The target is the Transposase Tn5 dimerisation domain-containing protein from Gammaproteobacteria.

Target sequence, possibly a single domain: MLARECPDASCHIVFTEEEWKVAYMMAHHKKPPNKPIPLSKMLNLIAQFGGYLNRKNDGEPGPTAIWIGLQRLRNFIKAKNVYDGISI

Starting minibinder: DEEEERFIKRVILLIILKYLLKIIEIIKKAEEEGGEGSEERAIREVIKVLKKLIRSLEEFYEYVEEKRRRQ

Predicted complex (target, then binder):
Amino acid sequence: MLARECPDASCHIVFTEEEWKVAYMMAHHKKPPNKPIPLSKMLNLIAQFGGYLNRKNDGEPGPTAIWIGLQRLRNFIKAKNVYDGISI
Amino acid sequence: DEEEERFIKRVILLIILKYLLKIIEIIKKAEEEGGEGSEERAIREVIKVLKKLIRSLEEFYEYVEEKRRRQ
């Protein structure tokens, strides 16, 4: 079995470094890698933030899960930036 | 194939929704602030976001086309 290699495109074509690193840290509670993650992984992280559980018969994540997940990611970033700005 | 096509559609949806969320926030901020010139500033900011949306879609489309050429 080969190493997990399934990226179609890098998420950097859509997301800034801050966006994908914050998403990674919120999902995994670990330091993010130095290179952008694949769009497929980013989509999955965002959908998870929106409540998509990848359960049996759930199919693909829908617009509502993606929408809510994007809103939550933006809020995570806002909170981080407020914290960083206060801790001068 | 069909699974790849569904994934591509979901990525396009992700891209559109990401920039749509930004546009909505720009409009809401303009309504809250009001004042002279707020509508013009909001329109200029929305146009900037739309240009980014188009660029992101173009880059993704180029990636998909290049991947299909290798097949």
């Amino acid at each position: 079995m080969l190493a997990r290699e399934c990226p179609d495109a890098s998420c950097h074509i859509v997301f800034t470094e801050e966006e994908w690193k914050v998403a990674y840290m919120m999902a995994h509670h670990k330091k993010p890698p130095n290179k952008p993650i694949p769009l497929s992984k980013m989509l999955n992280l965002i959908a998870q933030f929106g409540g998509y559980l990848n359960r049996k018969n759930d199919g693909e994540p829908g617009p509502t899960a993606i929408w809510i997940g994007l809103q939550r990611l933006r809020n995570f970033i806002k909170a981080k930036n407020v914290y960083d700005g206060i801790s001068i | 194939d069909e699974e790849e096509e569904r994934f591509i559609k979901r990525v396009i949806l992700l891209i559109i929704l990401k920039y749509l969320l930004k546009i909505i926030e720009i409009i809401k901020k303009a309504e809250e602030e009001g004042g002279e010139g707020s509508e013009e500033r909001a329109i200029r900011e929305v146009i900037k976001v739309l240009k980014k949306l188009i660029r992101s879609l173009e880059e993704f489309y180029e990636y998909v086309e290049e991947k299909r050429r290798r097949q």

Every structure and every change in binding described here is a computed prediction, unconfirmed by measurement.

The starting design is the first incumbent, and the first candidate alters it by Arg10His/Leu13Phe/Leu14Glu. On the binder's first helix, Arg10 meets target Glu60 and the backbone of Pro61, Leu13 touches target Pro63 and Ile66, and Leu14 sits among target Phe15, Leu43, Ile46 and Leu70. By the model, the candidate is far less likely to bind. It finds no reliable placement. A carboxylate in Leu14's hydrophobic pocket is the obvious suspect, though the other substitutions may contribute.

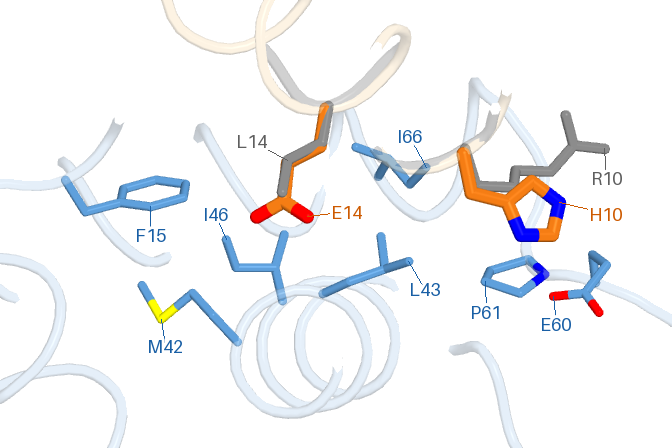
Leu14Glu and Arg10His overlaid on the incumbent's pose, with old side chains gray, new ones orange, and target residues including Phe15, Leu43 and Glu60 blue. Throughout, dashed lines are the polar contacts of just the one model drawn; only those that persist from model to model count as bonds in the text.

Arg6Glu/Leu14Met/Lys18Glu changes the pocket leucine along with Arg6, which grazes target Glu60, and Lys18. That lysine hydrogen-bonds to the backbone of target Val14, rests against Phe15 and Leu70, and forms a salt bridge with Glu19. The model makes binding less likely. The binder docks differently, with Met14 still in the pocket, Glu6 free, and Glu18 beside the like-charged target Glu60. Reversing the charge that paired with Glu19 plausibly costs the original arrangement.

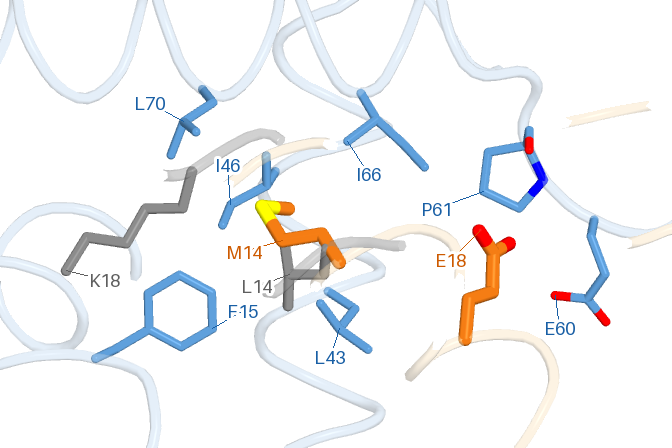
Leu14Met and Lys18Glu with target Phe15, Leu43, Glu60 and Pro61.

In Tyr19Phe/Ile24Pro, the binder's Tyr19 only brushes target Val14, while Ile24 leans on target Trp67. This candidate is less likely to bind, by the model. Phe19 keeps its faint contact, but both Pro24 and the binder's Leu20 lose Trp67. Proline lacks the amide hydrogen a helix needs, so it probably distorts this stretch.

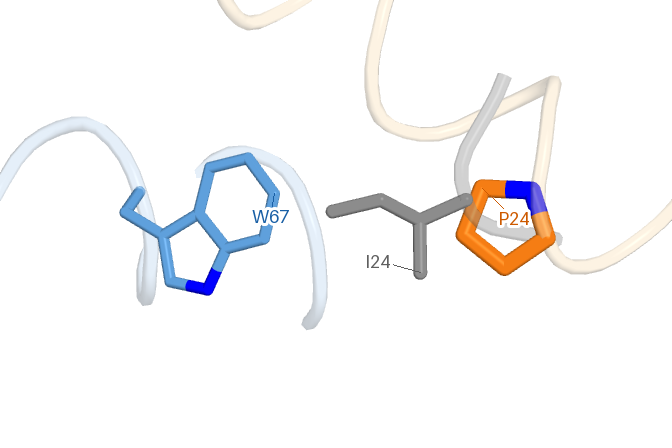
Ile24Pro beside target Trp67.

Arg6Lys/Leu14Met revisits the arginine near target Glu60 and the pocket leucine. The predicted likelihood of binding falls. Lys6 makes no lasting contact, and Met14 trades target Leu70 for Ile66, while the binder's Phe7 picks up target Pro7. Flexible methionine may fit the pocket less snugly than branched leucine, although its effect is not isolated.

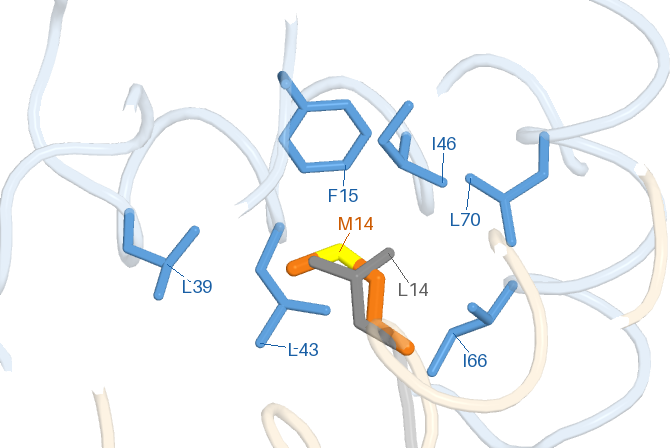
Leu14Met among target Phe15, Leu43, Ile46, Ile66 and Leu70.

Leu20Gly/Tyr63Phe/Lys67Val spans both binder helices. Leu20 touches target Trp67, Tyr63 on the second helix lies against target Asp8 and Ala9, and Lys67 has no regular partner. The model finds this candidate about as likely to bind, and the incumbent stays. The docking differs, however, with Phe63 now against target Thr64 and Trp67, and Gly20 and Val67 out of contact. The tie therefore says little about what the original arrangement tolerates.

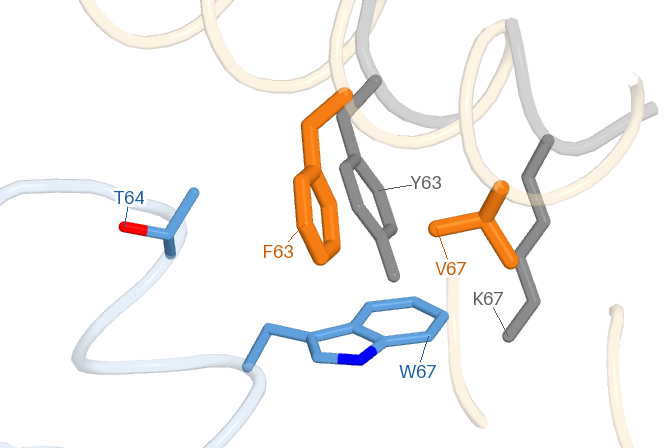
Tyr63Phe and Lys67Val with target Thr64 and Trp67, the old binder superimposed on the new pose.

Arg6Met/Phe7Leu replaces the arginine skimming target Glu60 and a ring that contacts target Asp8, Ser40 and Leu43. Binding becomes much less likely in the model. The binder shifts, and neither new residue holds on to the target. Leucine may be too small to cover the surface that the ring spans, though the lost charge could also matter.

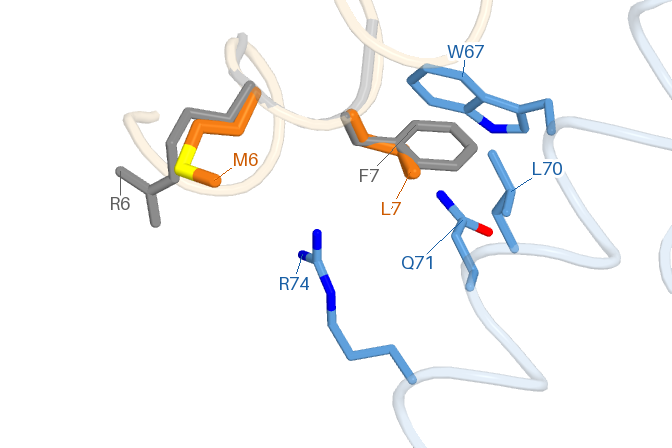
Phe7Leu and Arg6Met with target Trp67, Leu70, Gln71 and Arg74, the old binder superimposed on the new pose.

Leu13Met/Leu14Lys alters the leucine against target Pro63 and Ile66 and its neighbour in the pocket. By the model, the result is far less likely to bind. No dependable complex emerges. Lysine's long aliphatic stem still ends in a charge, which is probably costly to bury here.

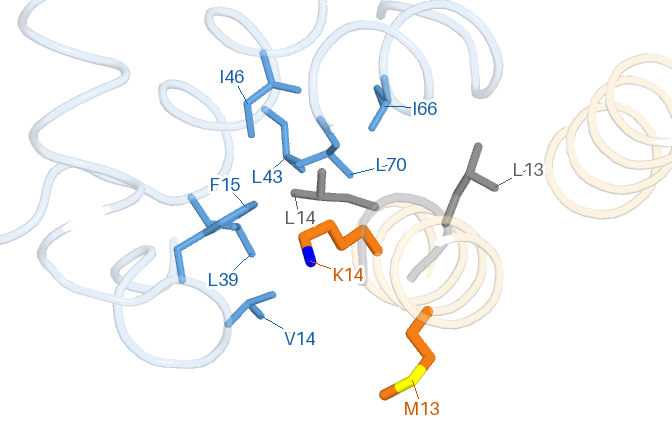
Leu14Lys and Leu13Met with target Phe15, Leu43, Ile46, Ile66 and Leu70.

Lys9Arg changes a first-helix residue that has no consistent contact with the target. The modelled chance of binding is essentially unchanged, so the incumbent remains. Arg9 also stays clear of the target, and exchanging one positive side chain for another would be expected to matter little there.

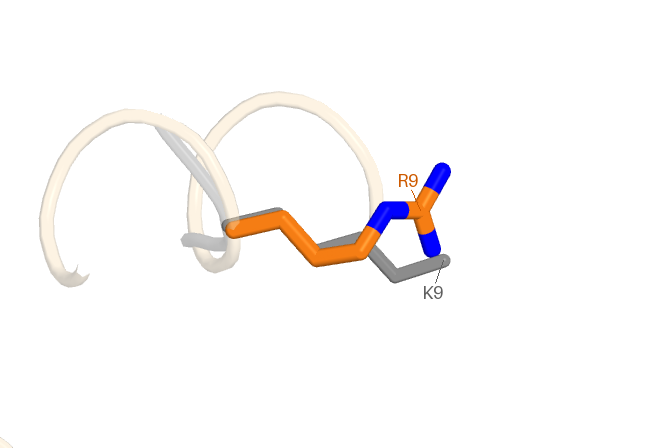
Lys9Arg, with no target residue near enough to draw.

Lys18Met/Leu21Glu/Glu25Asp runs along one face of the first helix. Lys18 pairs with target Glu19, Leu21 lies against target Trp67, Leu70 and Gln71, and Glu25 forms a salt bridge with target Arg74. The model rates the candidate less likely to bind. In a different docking, Met18 meets target Glu60 and Pro61, Glu21 meets target Leu39 and Ser40, and Asp25 is unpartnered. Losing the salt bridges while charging a hydrophobic contact could explain the move.

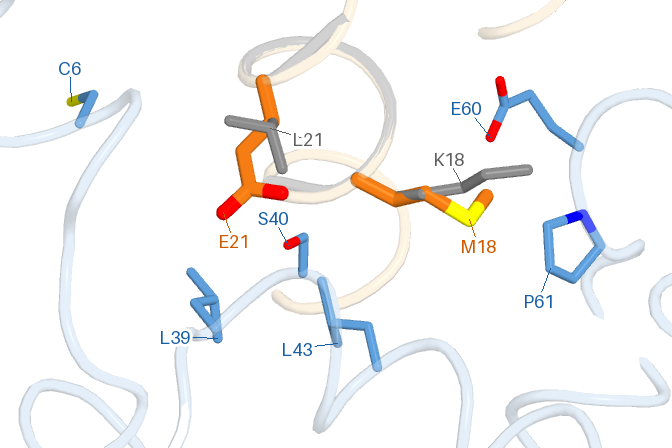
Lys18Met and Leu21Glu with target Leu39, Ser40, Glu60 and Pro61, the old binder superimposed on the new pose.

Glu25Gln/Glu59Trp replaces the binder's partner for target Arg74 and a second-helix glutamate resting on target Ile13. Its chance of binding drops sharply, by the model. Neither new side chain engages, the binder shifts, and its Phe60 loses target Ile13 and Leu39. The missing charge pair, the bulk of tryptophan, or both may be responsible.

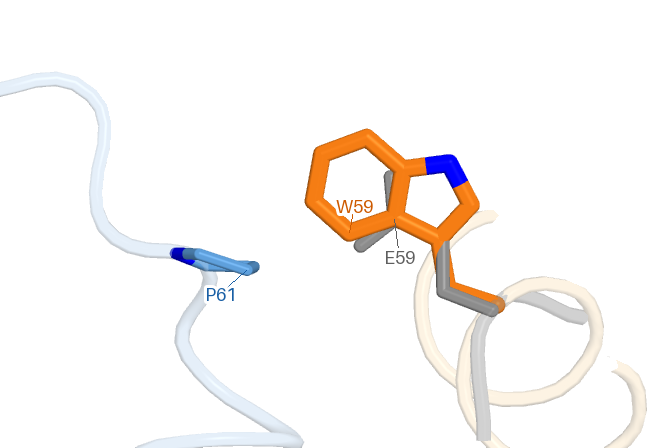
Glu59Trp near target Pro61, the old binder superimposed on the new pose.

Leu14Lys, by itself, changes the residue enclosed by target Phe15, Leu43, Ile46 and Leu70. The model judges it far less likely to bind. The binder has no trustworthy placement, and this time one substitution is sufficient. The likely reason is that a charged group gives up its water on entering the pocket and finds nothing to pair with.

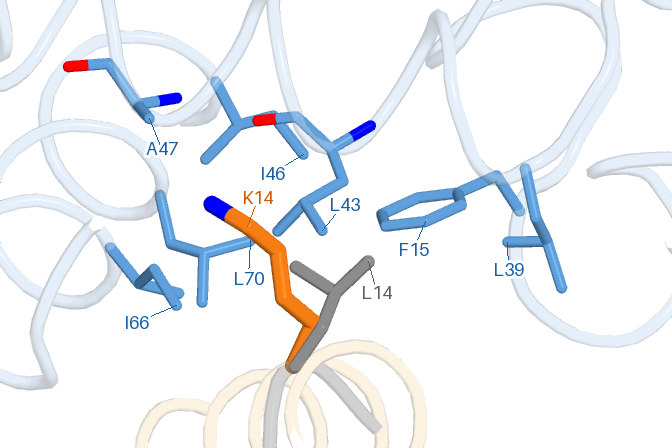
Leu14Lys overlaid on the incumbent's pose, among target Phe15, Leu43, Ile46 and Leu70.

Tyr63Phe removes only the hydroxyl from the binder's ring beside target Asp8 and Ala9. Binding is much less likely, by the model. The binder slips, and Phe63 retains Ala9 but loses Asp8. These contacts do not explain so large an effect, especially as the same substitution was part of a tie in another docking.

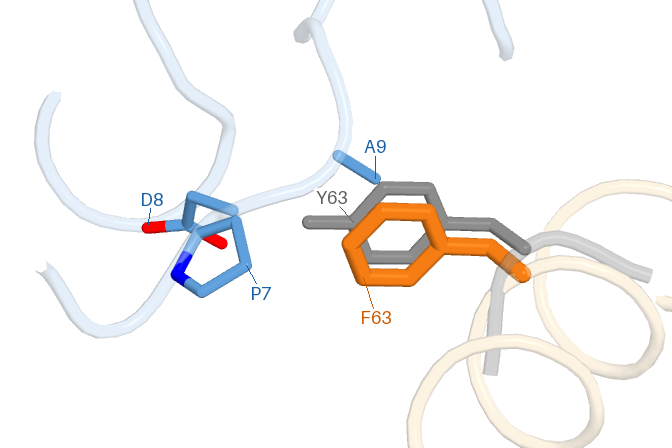
Tyr63Phe with target Pro7, Asp8 and Ala9.

Leu21Val/Lys67Ala shortens the leucine against target Trp67, Leu70 and Gln71, and trims an unengaged lysine. The model considers this candidate far less likely to bind. Val21 exchanges Leu70 for target Arg74, and Ala67 touches target Pro7. The binder's Glu25 also gains a salt bridge to target Lys78, and its Tyr63 reaches target Ile13. Valine's shorter reach and weaker preference for helices may outweigh these additions, but it is not tested alone.

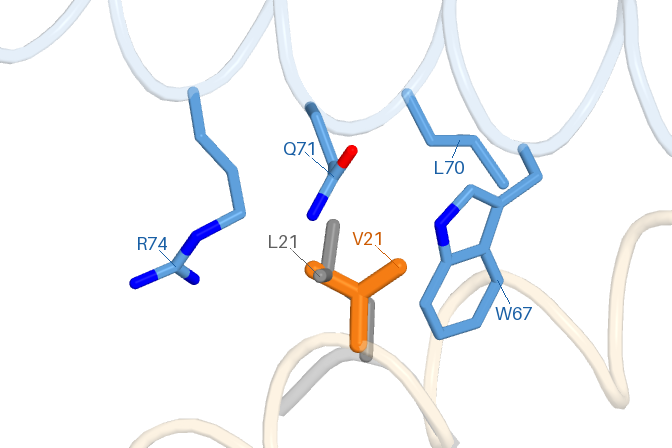
Leu21Val with target Trp67, Leu70, Gln71 and Arg74.

Glu3Ala/Lys51Arg/Leu53Phe changes one residue on the first helix and two on the second, none in regular contact with the target. By the model, this candidate is more likely to bind, and it becomes the incumbent. The new residues also stay off the target, so contacts offer no explanation. An effect on the binder's own fold is possible, but no single substitution can be credited.

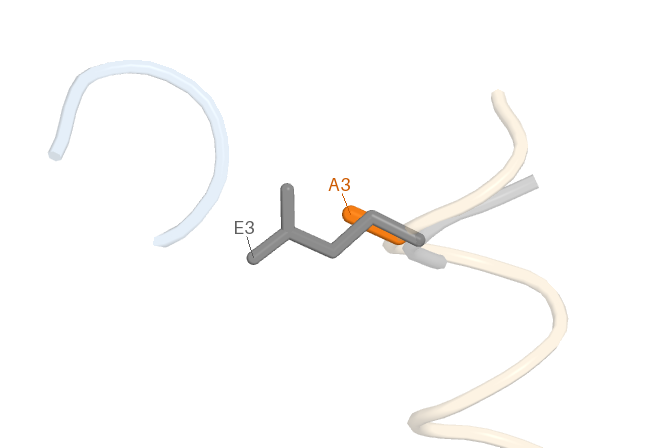
Glu3Ala, with no target residue within drawing range.

Tyr63Val, made on this new incumbent, replaces the ring against target Asp8 and Ala9. The modelled likelihood of binding rises, and the substitution is kept. Val63 touches target Pro7 and Ala9, while the binder's Glu4 gains Pro7 and its Phe7 gains target Cys6 and Pro7. A compact side chain may let this target loop settle against both helices. Valine lacks a hydroxyl just as phenylalanine does, so their opposite outcomes may reflect size and shape, although the backgrounds also differ.

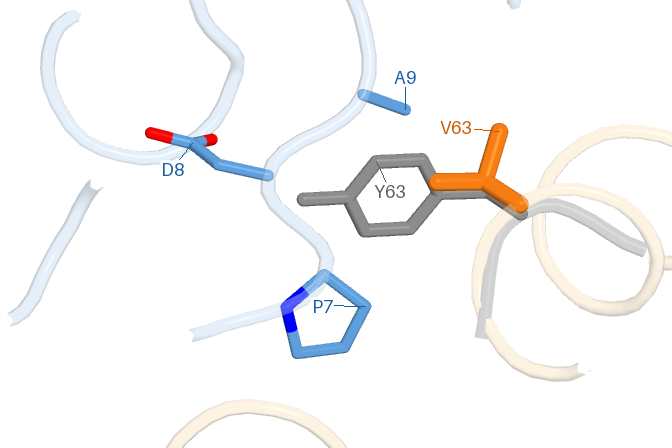
Tyr63Val with target Pro7, Asp8 and Ala9.

Arg10Leu/Lys52Arg comes next. In the incumbent, Arg10 forms a salt bridge with target Glu60, and Lys52 has no steady partner. The pair is more likely to bind, by the model, and is carried forward. Leu10 stays against Glu60 and adds target Leu43, while Arg52 just grazes target Val14. Extending the hydrophobic contact beside the pocket may be worth more than the salt bridge, though the two substitutions are not separated.

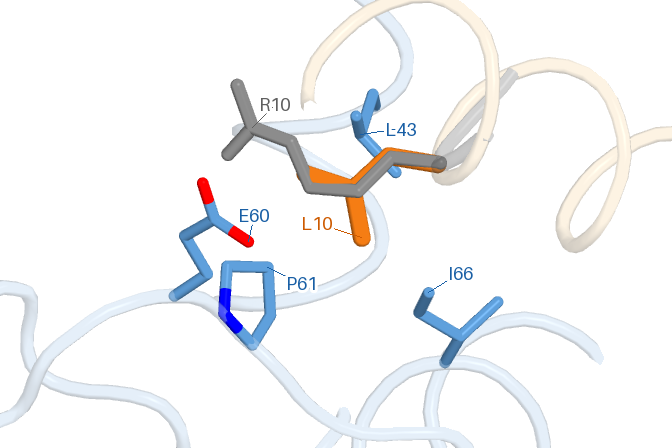
Arg10Leu with target Leu43, Glu60, Pro61 and Ile66.

Lys18Tyr exchanges the binder residue that bridges to target Glu19, hydrogen-bonds to the Val14 backbone and touches Val14, Phe15 and Leu70. The model sees binding as about equally likely, and the incumbent keeps its lysine. Tyr18 preserves the backbone bond and nonpolar contacts and hydrogen-bonds to Glu19, while the binder's Lys22 takes up a salt bridge with that glutamate. Tyrosine apparently does much the same job with this help.

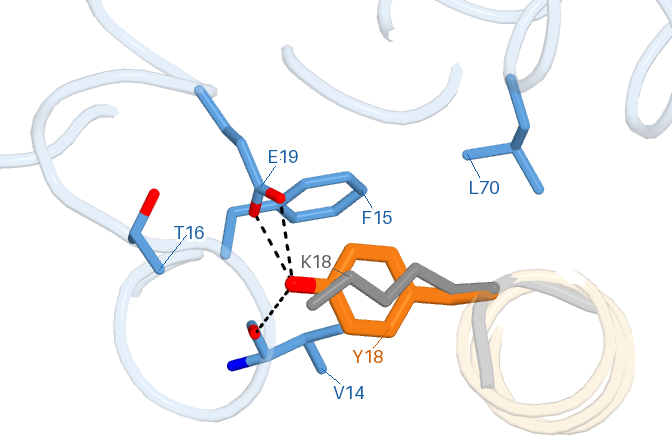
Lys18Tyr with target Val14, Phe15, Glu19 and Leu70.

Val11Ala/Lys18Tyr/Ser38Ala again replaces the partner of target Glu19, together with Val11, which now barely reaches target Leu39, and Ser38, which is off the interface. This candidate is far less likely to bind, by the model. Its placement cannot be predicted reliably. Since Tyr18 alone is tolerated, suspicion falls on the alanines or the combination. Their predecessors' sparse contacts do not account for the loss.

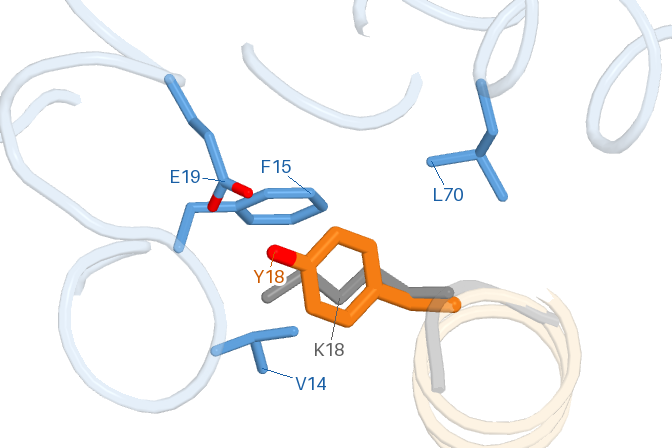
Lys18Tyr overlaid on the incumbent's pose, with target Val14, Phe15, Glu19 and Leu70.

Lys18Met/Leu20Asp/Phe60Asn changes the binder's contacts with target Glu19, Trp67 and Ile13, respectively. The model puts its chance of binding far lower. No convincing complex forms. Methionine cannot reproduce lysine's polar bonds, and aspartate and asparagine put polar groups against nonpolar surfaces, so any of the three could contribute.

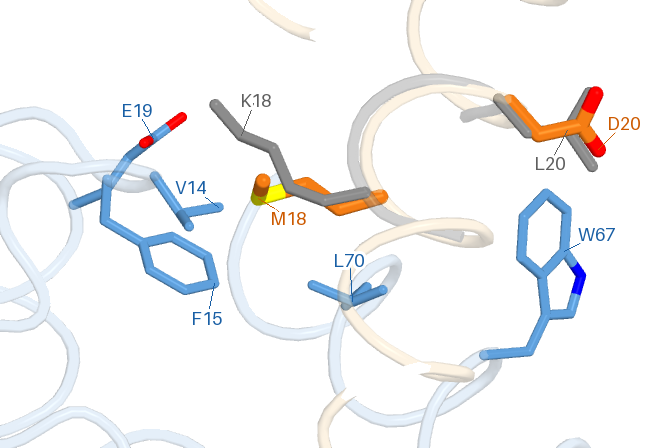
Lys18Met and Leu20Asp overlaid on the incumbent's pose, with target Val14, Glu19, Trp67 and Leu70.

The best design overall is the last incumbent, carrying Glu3Ala/Arg10Leu/Lys51Arg/Lys52Arg/Leu53Phe/Tyr63Val. By the model, it is far more likely to bind than the starting design, and its interface is predicted with confidence.

Final sequence: DEAEERFIKLVILLIILKYLLKIIEIIKKAEEEGGEGSEERAIREVIKVLRRFIRSLEEFYEVVEEKRRRQ

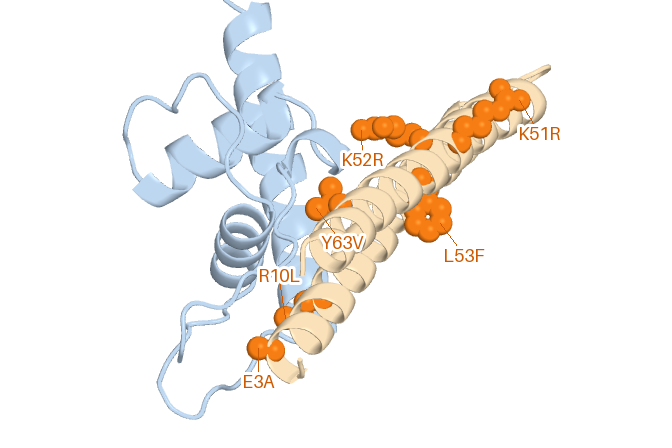
The final complex, with the target pale blue, the binder pale orange, and side chains that differ from the start as orange spheres.

Against this target, the predictions favor a helix with a continuous hydrophobic face. The binder's Leu14 fills the pocket of target Phe15, Leu43, Ile46 and Leu70, with Leu10 beside it at target Leu43. The binder's Leu13 and Leu17 cover target Pro63 and Ile66, and its Leu17, Leu20, Leu21 and Ile24 gather around target Trp67.

At the edges, the predictions favor lysine or tyrosine at binder position 18, able to hydrogen-bond to the target's Val14 backbone and engage Glu19. The best design also keeps Glu25 by target Arg74 and Arg6 paired with target Glu60. The target loop around Pro7 appears to suit an aromatic Phe7 and a compact Val63 on the binder, whose Ser56, Glu59 and Phe60 hold target Ile13.

What the predictions most clearly disfavor is a charge at binder position 14. They also argue against phenylalanine at 63 in the original docking and, less directly because these changes come in combinations, against proline in the first helix, shorter side chains at 7 or 21, and acidic residues at 18, 20 or 21.